Target, the archaeal small ribosomal subunit protein uS15: MARMHSKKRGKSGSKKPTTREVPDWVEFAPADVEKMVVDLGNKGMSSATIGMILRDEHGIPSVKNICKKGVTKVLTTGGVKIEYPEDLMSLIKKAVGMRKHITKNNKDASNKTKLVHVESKIRRLVLYYTRVGRLPADWKYNPEQAALIVK

Starting binder, a 63-residue minibinder: SEEAYELVFILMMLAMDVLEENDDDESAEELLRAIDEFFENDGSEEDFEEVLEAAREFLEDNS

Predicted complex (target, then binder):
Amino acid sequence: MARMHSKKRGKSGSKKPTTREVPDWVEFAPADVEKMVVDLGNKGMSSATIGMILRDEHGIPSVKNICKKGVTKVLTTGGVKIEYPEDLMSLIKKAVGMRKHITKNNKDASNKTKLVHVESKIRRLVLYYTRVGRLPADWKYNPEQAALIVK
Amino acid sequence: SEEAYELVFILMMLAMDVLEENDDDESAEELLRAIDEFFENDGSEEDFEEVLEAAREFLEDNS
Repeated sequence: MARMHSKKRGKSGSKKPTTREVPDWVEFAPADVEKMVVDLGNKGMSSATIGMILRDEHGIPSVKNICKKGVTKVLTTGGVKIEYPEDLMSLIKKAVGMRKHITKNNKDASNKTKLVHVESKIRRLVLYYTRVGRLPADWKYNPEQAALIVK
Repeated sequence: SEEAYELVFILMMLAMDVLEENDDDESAEELLRAIDEFFENDGSEEDFEEVLEAAREFLEDNS
């Protein structure tokens, strides 16, 4: 079953060097890598494209190993805004509201089932949008932080 | 191919809506599995053909 499907596109980071720290052969300091990521993001490049450019043109195998934060965090810290698609935002707002209701009425099994369905839709939309570059490739849905996304 | 991605996205939304109303619909589940593979393999043409095949069964079952 799992071997029939490649379900972990880029999430495990299995393609990067096995070294866990900044390797001696890396020519760039962490701040230089961060600047390159922000510069490329300001040009409109997706996080996946940025990672590929850094590997292919500059020999930088993993931004997270060098900068201790993923490409998405570097982009956000550098002021590159993430715009969420309207359909994804609507589903997240719905899930946040349902989660608040269930916290007050923890015996409402029907709403718990409906929440599972809404969050399944969210996860599939995230999968699509990370593949097409509308979301950073390392973006994850976190129910506990979802209220911050929706205001 | 951007057109393939858009078609697959539409099919995904339709199948998810069907599963919301009927969570044991086998053709919708099979279509979503083919779509998951398509996205995991970055839109390969082989996986796209599998999505179209599963979509045909899904649409016939839910027409």

The site is a helical surface of the target made up of Asp87, His117, Lys121, Arg124, Leu125, Leu127, Tyr128, Tyr129, Arg131 and Val132. Residues numbered 87 or higher below belong to the target, and all others to the binder. The structures are computer models, and every effect on binding is predicted from them rather than measured.

Each mutant is compared with the parent sequence, meaning the best design so far. The first parent sequence is the starting binder, which has no reliably modelled position on the target.

What happens when Phe39, in the binder's second helix, is changed to Leu?

Result: The edit is predicted to be strongly beneficial. The binder now settles on the target, with Leu39 lying against Leu127, Tyr128 and Arg131 and forming a hydrogen bond to Arg131 that involves the backbone. A smaller, flexible hydrophobic side chain probably fits where a rigid ring does not. This mutant becomes the parent sequence.

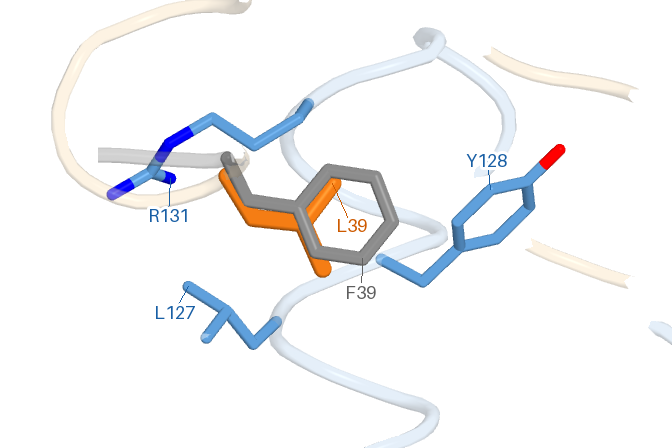
Phe39 to Leu, with the old side chain in gray, the new one in orange, and target residues Leu127, Tyr128 and Arg131 in blue. These views use one predicted model apiece and draw its polar contacts as dashes; the text counts only contacts that most of the models share.

What is the effect of Phe9 to Ile, in the first helix?

Result: A strongly deleterious effect is predicted. Phe9 rests against the target's Tyr128, whereas with Ile9 the binder has no dependable placement. A short, branched side chain may be unable to replace the contact between two aromatic rings. Phe9 stays.

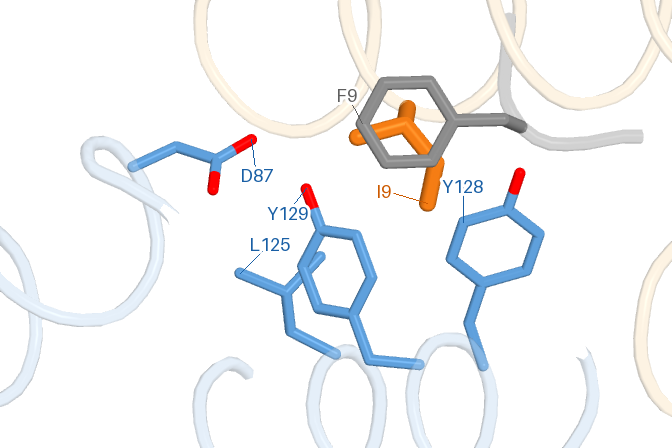
Phe9 to Ile beside target residues Asp87, Leu125, Tyr128 and Tyr129.

How does a mutant combining Met13 to Leu, Leu32 to Val and Leu39 to Tyr fare?

Result: Together the edits are predicted to be highly deleterious. In the parent sequence, Met13 grazes Leu125, Leu32 leans on Arg124, and Leu39 meets Leu127, Tyr128 and Arg131. The mutant cannot be placed with confidence and is dropped. On its own, it does not show which edit is responsible.

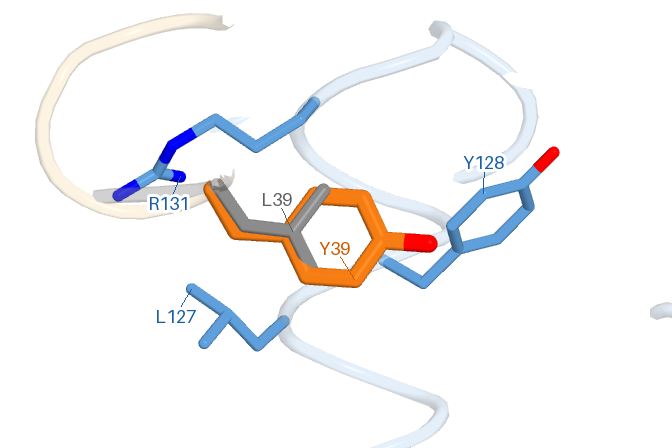
Leu39 to Tyr near target Leu127, Tyr128 and Arg131, with the mutant overlaid on the parent's pose.

What does Leu39 to Tyr do alone?

Result: It is predicted to be strongly deleterious. The docking that Leu39 supports is no longer found reliably, so this edit would suffice to explain the previous outcome. Both Phe and Tyr fare poorly here, suggesting that the space by Leu127, Tyr128 and Arg131 does not suit an aromatic ring. Leu39 is kept.

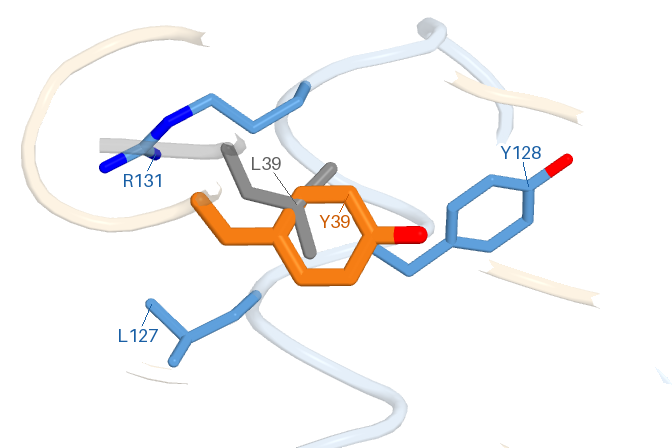
Leu39 to Tyr among target residues Leu127, Tyr128 and Arg131.

What follows from changing Met16, in the first helix, to Ala?

Result: The prediction is a large deleterious effect. Met16 lies against Lys121 and Arg124, whose long carbon chains offer nonpolar surface beneath their charged tips. Ala is probably too short to reach them, and the binder's position becomes uncertain. The edit is discarded.

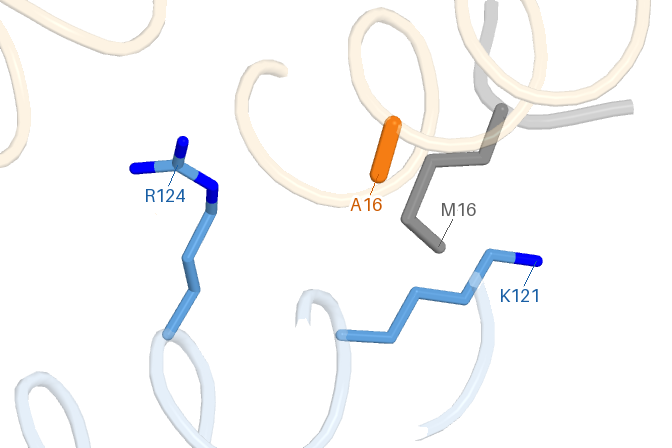
Met16 to Ala facing target Lys121 and Arg124.

What if Met12, a turn earlier on that helix, is changed to Asp?

Result: This edit is predicted to be severely deleterious. Met12 fits against Arg124 and Tyr128, and no convincing complex emerges with Asp12. Although a positive arginine is nearby, the likely cost is lost hydrophobic contact and a charge partly shut away from water. Met12 remains.

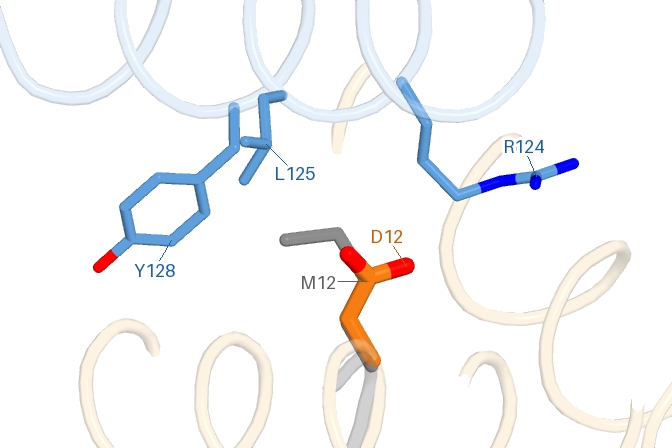
Met12 to Asp near target Arg124, Leu125 and Tyr128, with the mutant overlaid on the parent's pose.

How does Asp36 to Asn, in the second helix, compare with the parent sequence?

Result: It is predicted to be strongly deleterious. Asp36 forms a salt bridge with Arg124, while the Asn mutant has no settled binding mode. Asn has nearly the same shape but is uncharged, which points to the negative charge as the important feature. The edit is not kept.

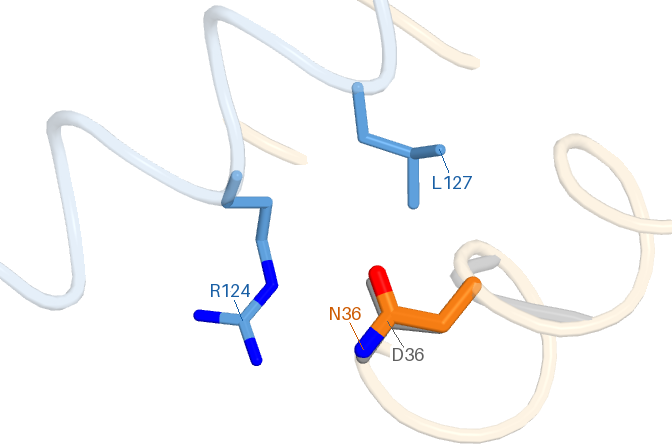
Asp36 to Asn by target Arg124 and Leu127, with the mutant overlaid on the parent's pose.

What about Asp36 to Ala?

Result: Here too the predicted effect is strongly deleterious. Ala favors helices but cannot pair with Arg124, and the docking again becomes unreliable. Both replacements are consistent with a need for the salt bridge, and Asp36 stays.

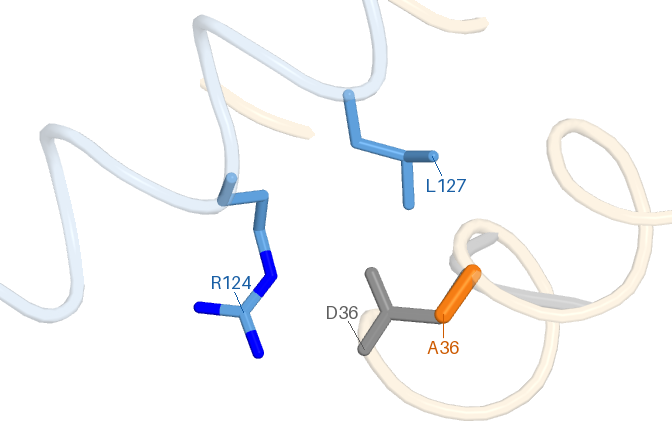
Asp36 to Ala by target Arg124 and Leu127, with the mutant overlaid on the parent's pose.

What is the outcome of Glu6 to Gln, in the first helix?

Result: The edit is predicted to be neutral. Glu6 only brushes Tyr128, and Gln6 makes no lasting contact with the target. This charge at the edge of the interface appears to matter little. The parent sequence is unchanged.

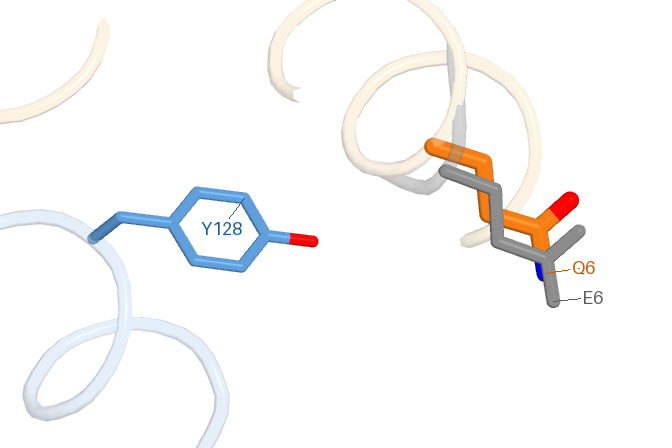
Glu6 to Gln near target Tyr128.

What happens when Phe9 is changed to Tyr?

Result: A beneficial effect is predicted. Tyr9 keeps the ring contact with Tyr128 and adds a hydrogen bond to the target's Asp87. The likely gain is that its hydroxyl finds a polar partner without sacrificing the aromatic packing that Ile could not supply. This mutant is the new parent sequence.

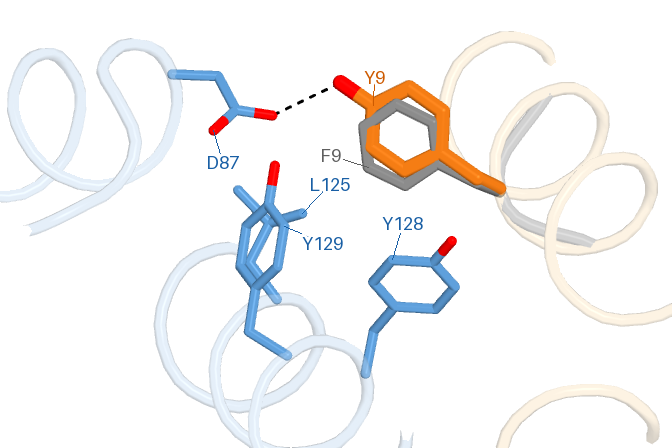
Phe9 to Tyr with target Asp87, Leu125, Tyr128 and Tyr129, the earlier binder overlaid on the new pose.

How do Tyr5 to His, Met16 to Phe and Phe58 to Val act together?

Result: The combination is predicted to be beneficial. His5, in the first helix, retains Tyr5's backbone hydrogen bond with Tyr128 and its contact with Val132, but no longer packs against Tyr128. Phe16 covers Lys121 and Arg124 as Met did, while position 58, in the third helix, has no regular target contact either way. Elsewhere, Asp36 gains a contact with Leu127. The broad Phe ring may suit the lysine and arginine chains, but no edit can be credited separately. All three enter the parent sequence.

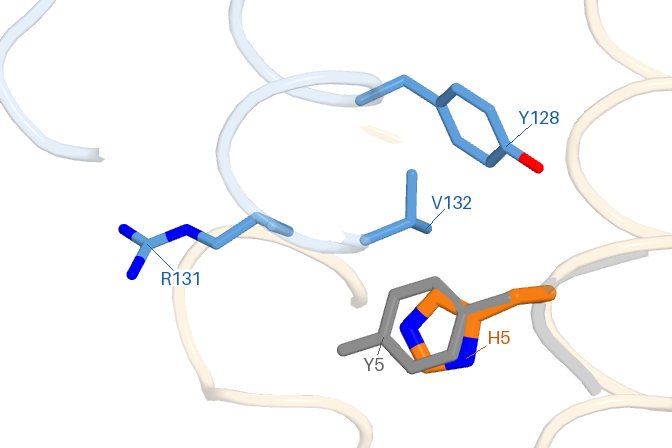
Tyr5 to His beside target Tyr128, Arg131 and Val132.

What is the effect of Leu7 to Ile, Asp42 to Gly and Glu60 to Ala in one mutant?

Result: The set is predicted to be highly deleterious. These positions, in the first helix, a loop and the third helix respectively, make no steady contact with the target, yet the mutant loses its defined placement. The contacts do not explain this, though a change in the binder's own fold is possible. None of the edits is kept.

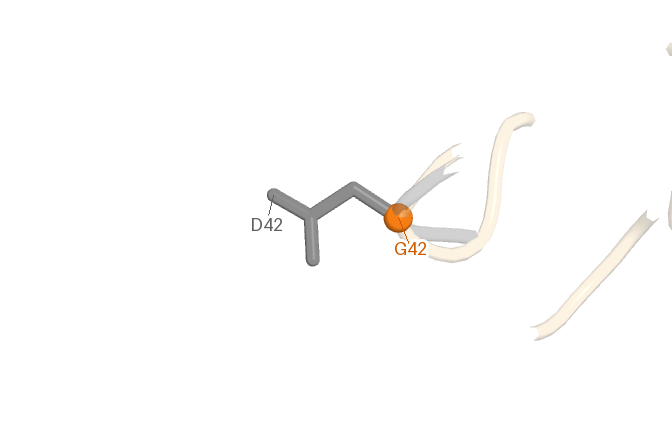
Asp42 to Gly, with the mutant overlaid on the parent's pose and no target residue close enough to draw.

What does Glu20 to Asp, in the first helix, do?

Result: The predicted effect is neutral. Both side chains form a salt bridge with Lys121, whose flexibility probably accommodates the shorter acid. Glu20 stays in the parent sequence.

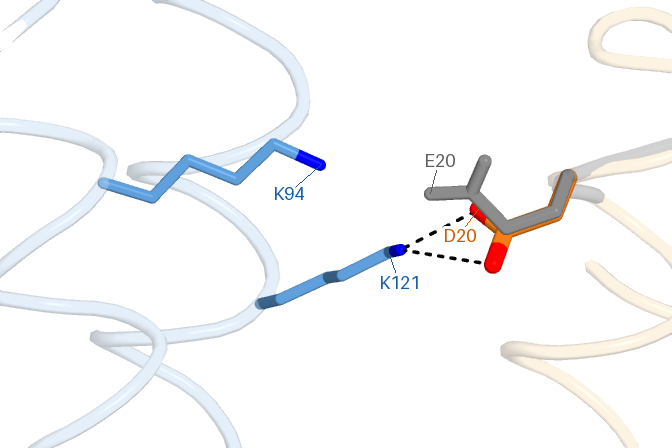
Glu20 to Asp near target Lys94 and Lys121.

How does a mutant with His5 to Tyr, Asp42 to Gly and Ser44 to Pro fare?

Result: It is predicted to be strongly deleterious. His5 contacts Tyr128 and Val132, and the two loop residues have no steady target partner. The mutant does not dock reliably and is set aside. Tyr5 was compatible with docking in earlier parent sequences, so suspicion falls on the loop, where Gly adds flexibility and Pro restricts the backbone. Asp42 to Gly appears in both poorly faring loop mutants, but is never tested alone.

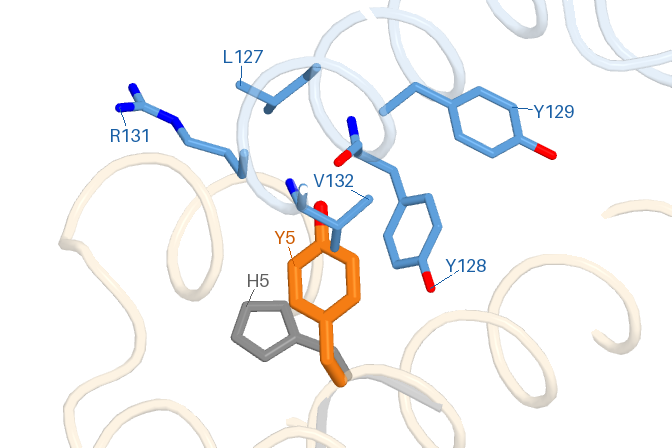
His5 to Tyr near target Tyr128, Arg131 and Val132, with the mutant overlaid on the parent's pose.

What comes of combining Glu20 to Asp, Asp25 to Ser and Glu53 to Ala?

Result: These edits are predicted to be neutral overall. Asp20 again preserves the salt bridge with Lys121. Position 25, in a loop, and position 53, in the third helix, have no consistent target contact before or after, which may be why losing their charges matters little. The parent sequence stands.

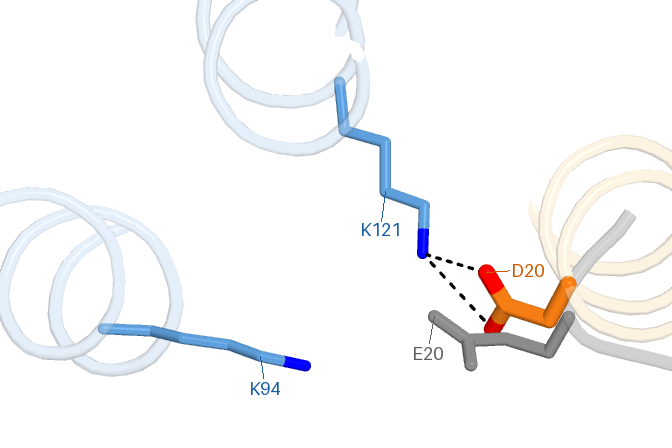
Glu20 to Asp, with target Lys94 and Lys121 drawn.

What happens when Leu32, in the second helix, is changed to Phe?

Result: A large deleterious effect is predicted. Phe32 still touches Arg124 as Leu32 does, but the binder's Tyr9 loses its contact with Leu125. The bulkier ring may shift how the helices sit on the target, although the contacts only partly explain so large a drop. Leu32 is retained.

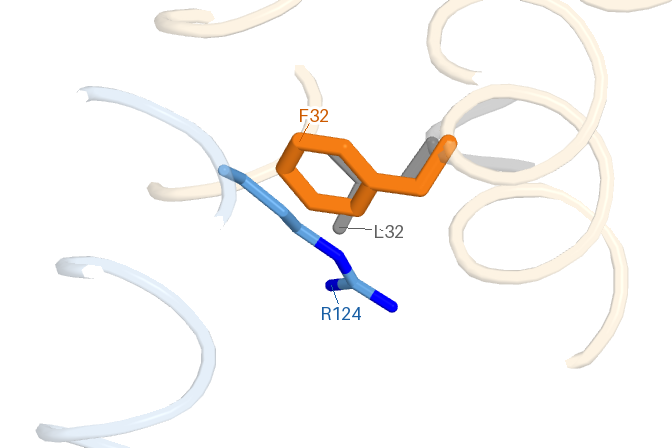
Leu32 to Phe against target Arg124.

The best design overall carries Tyr5 to His, Phe9 to Tyr, Met16 to Phe, Phe39 to Leu and Phe58 to Val. It is predicted to be far better than the starting binder, with a confidently modelled interface.

Final sequence: SEEAHELVYILMMLAFDVLEENDDDESAEELLRAIDEFLENDGSEEDFEEVLEAAREVLEDNS

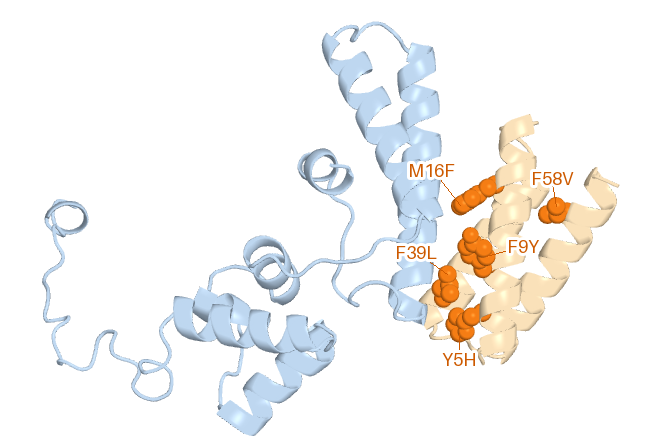
The final complex, with the target in pale blue, the binder in pale orange and the side chains that differ from the start as orange spheres.

Against this target, the predictions favor two binder helices that present a hydrophobic face edged with acids. On the first helix, they favor an aromatic ring at position 9, best of those tried being Tyr, which meets Leu125 and Tyr128 and hydrogen bonds to Asp87. Met12 covers Arg124, Leu125 and Tyr128, and a large nonpolar residue at 16, Met or Phe, lies on Lys121 and Arg124. His5 reaches Tyr128 and Val132, and either Glu or Asp at 20 pairs with Lys121.

On the second helix, they favor Leu39 against Leu127, Tyr128 and Arg131, Leu32 against Arg124, and a negative charge at 36 to pair with Arg124. Glu29 also forms a salt bridge with Arg124 and Glu40 touches Leu127, though neither is tested by an edit.

The predictions argue against aromatic rings at 32 or 39, Ile at 9, Asp at 12, Ala at 16 and loss of the charge at 36. With less certainty, they also advise against altering the loop around Asp42, even though it makes no steady contact with the target.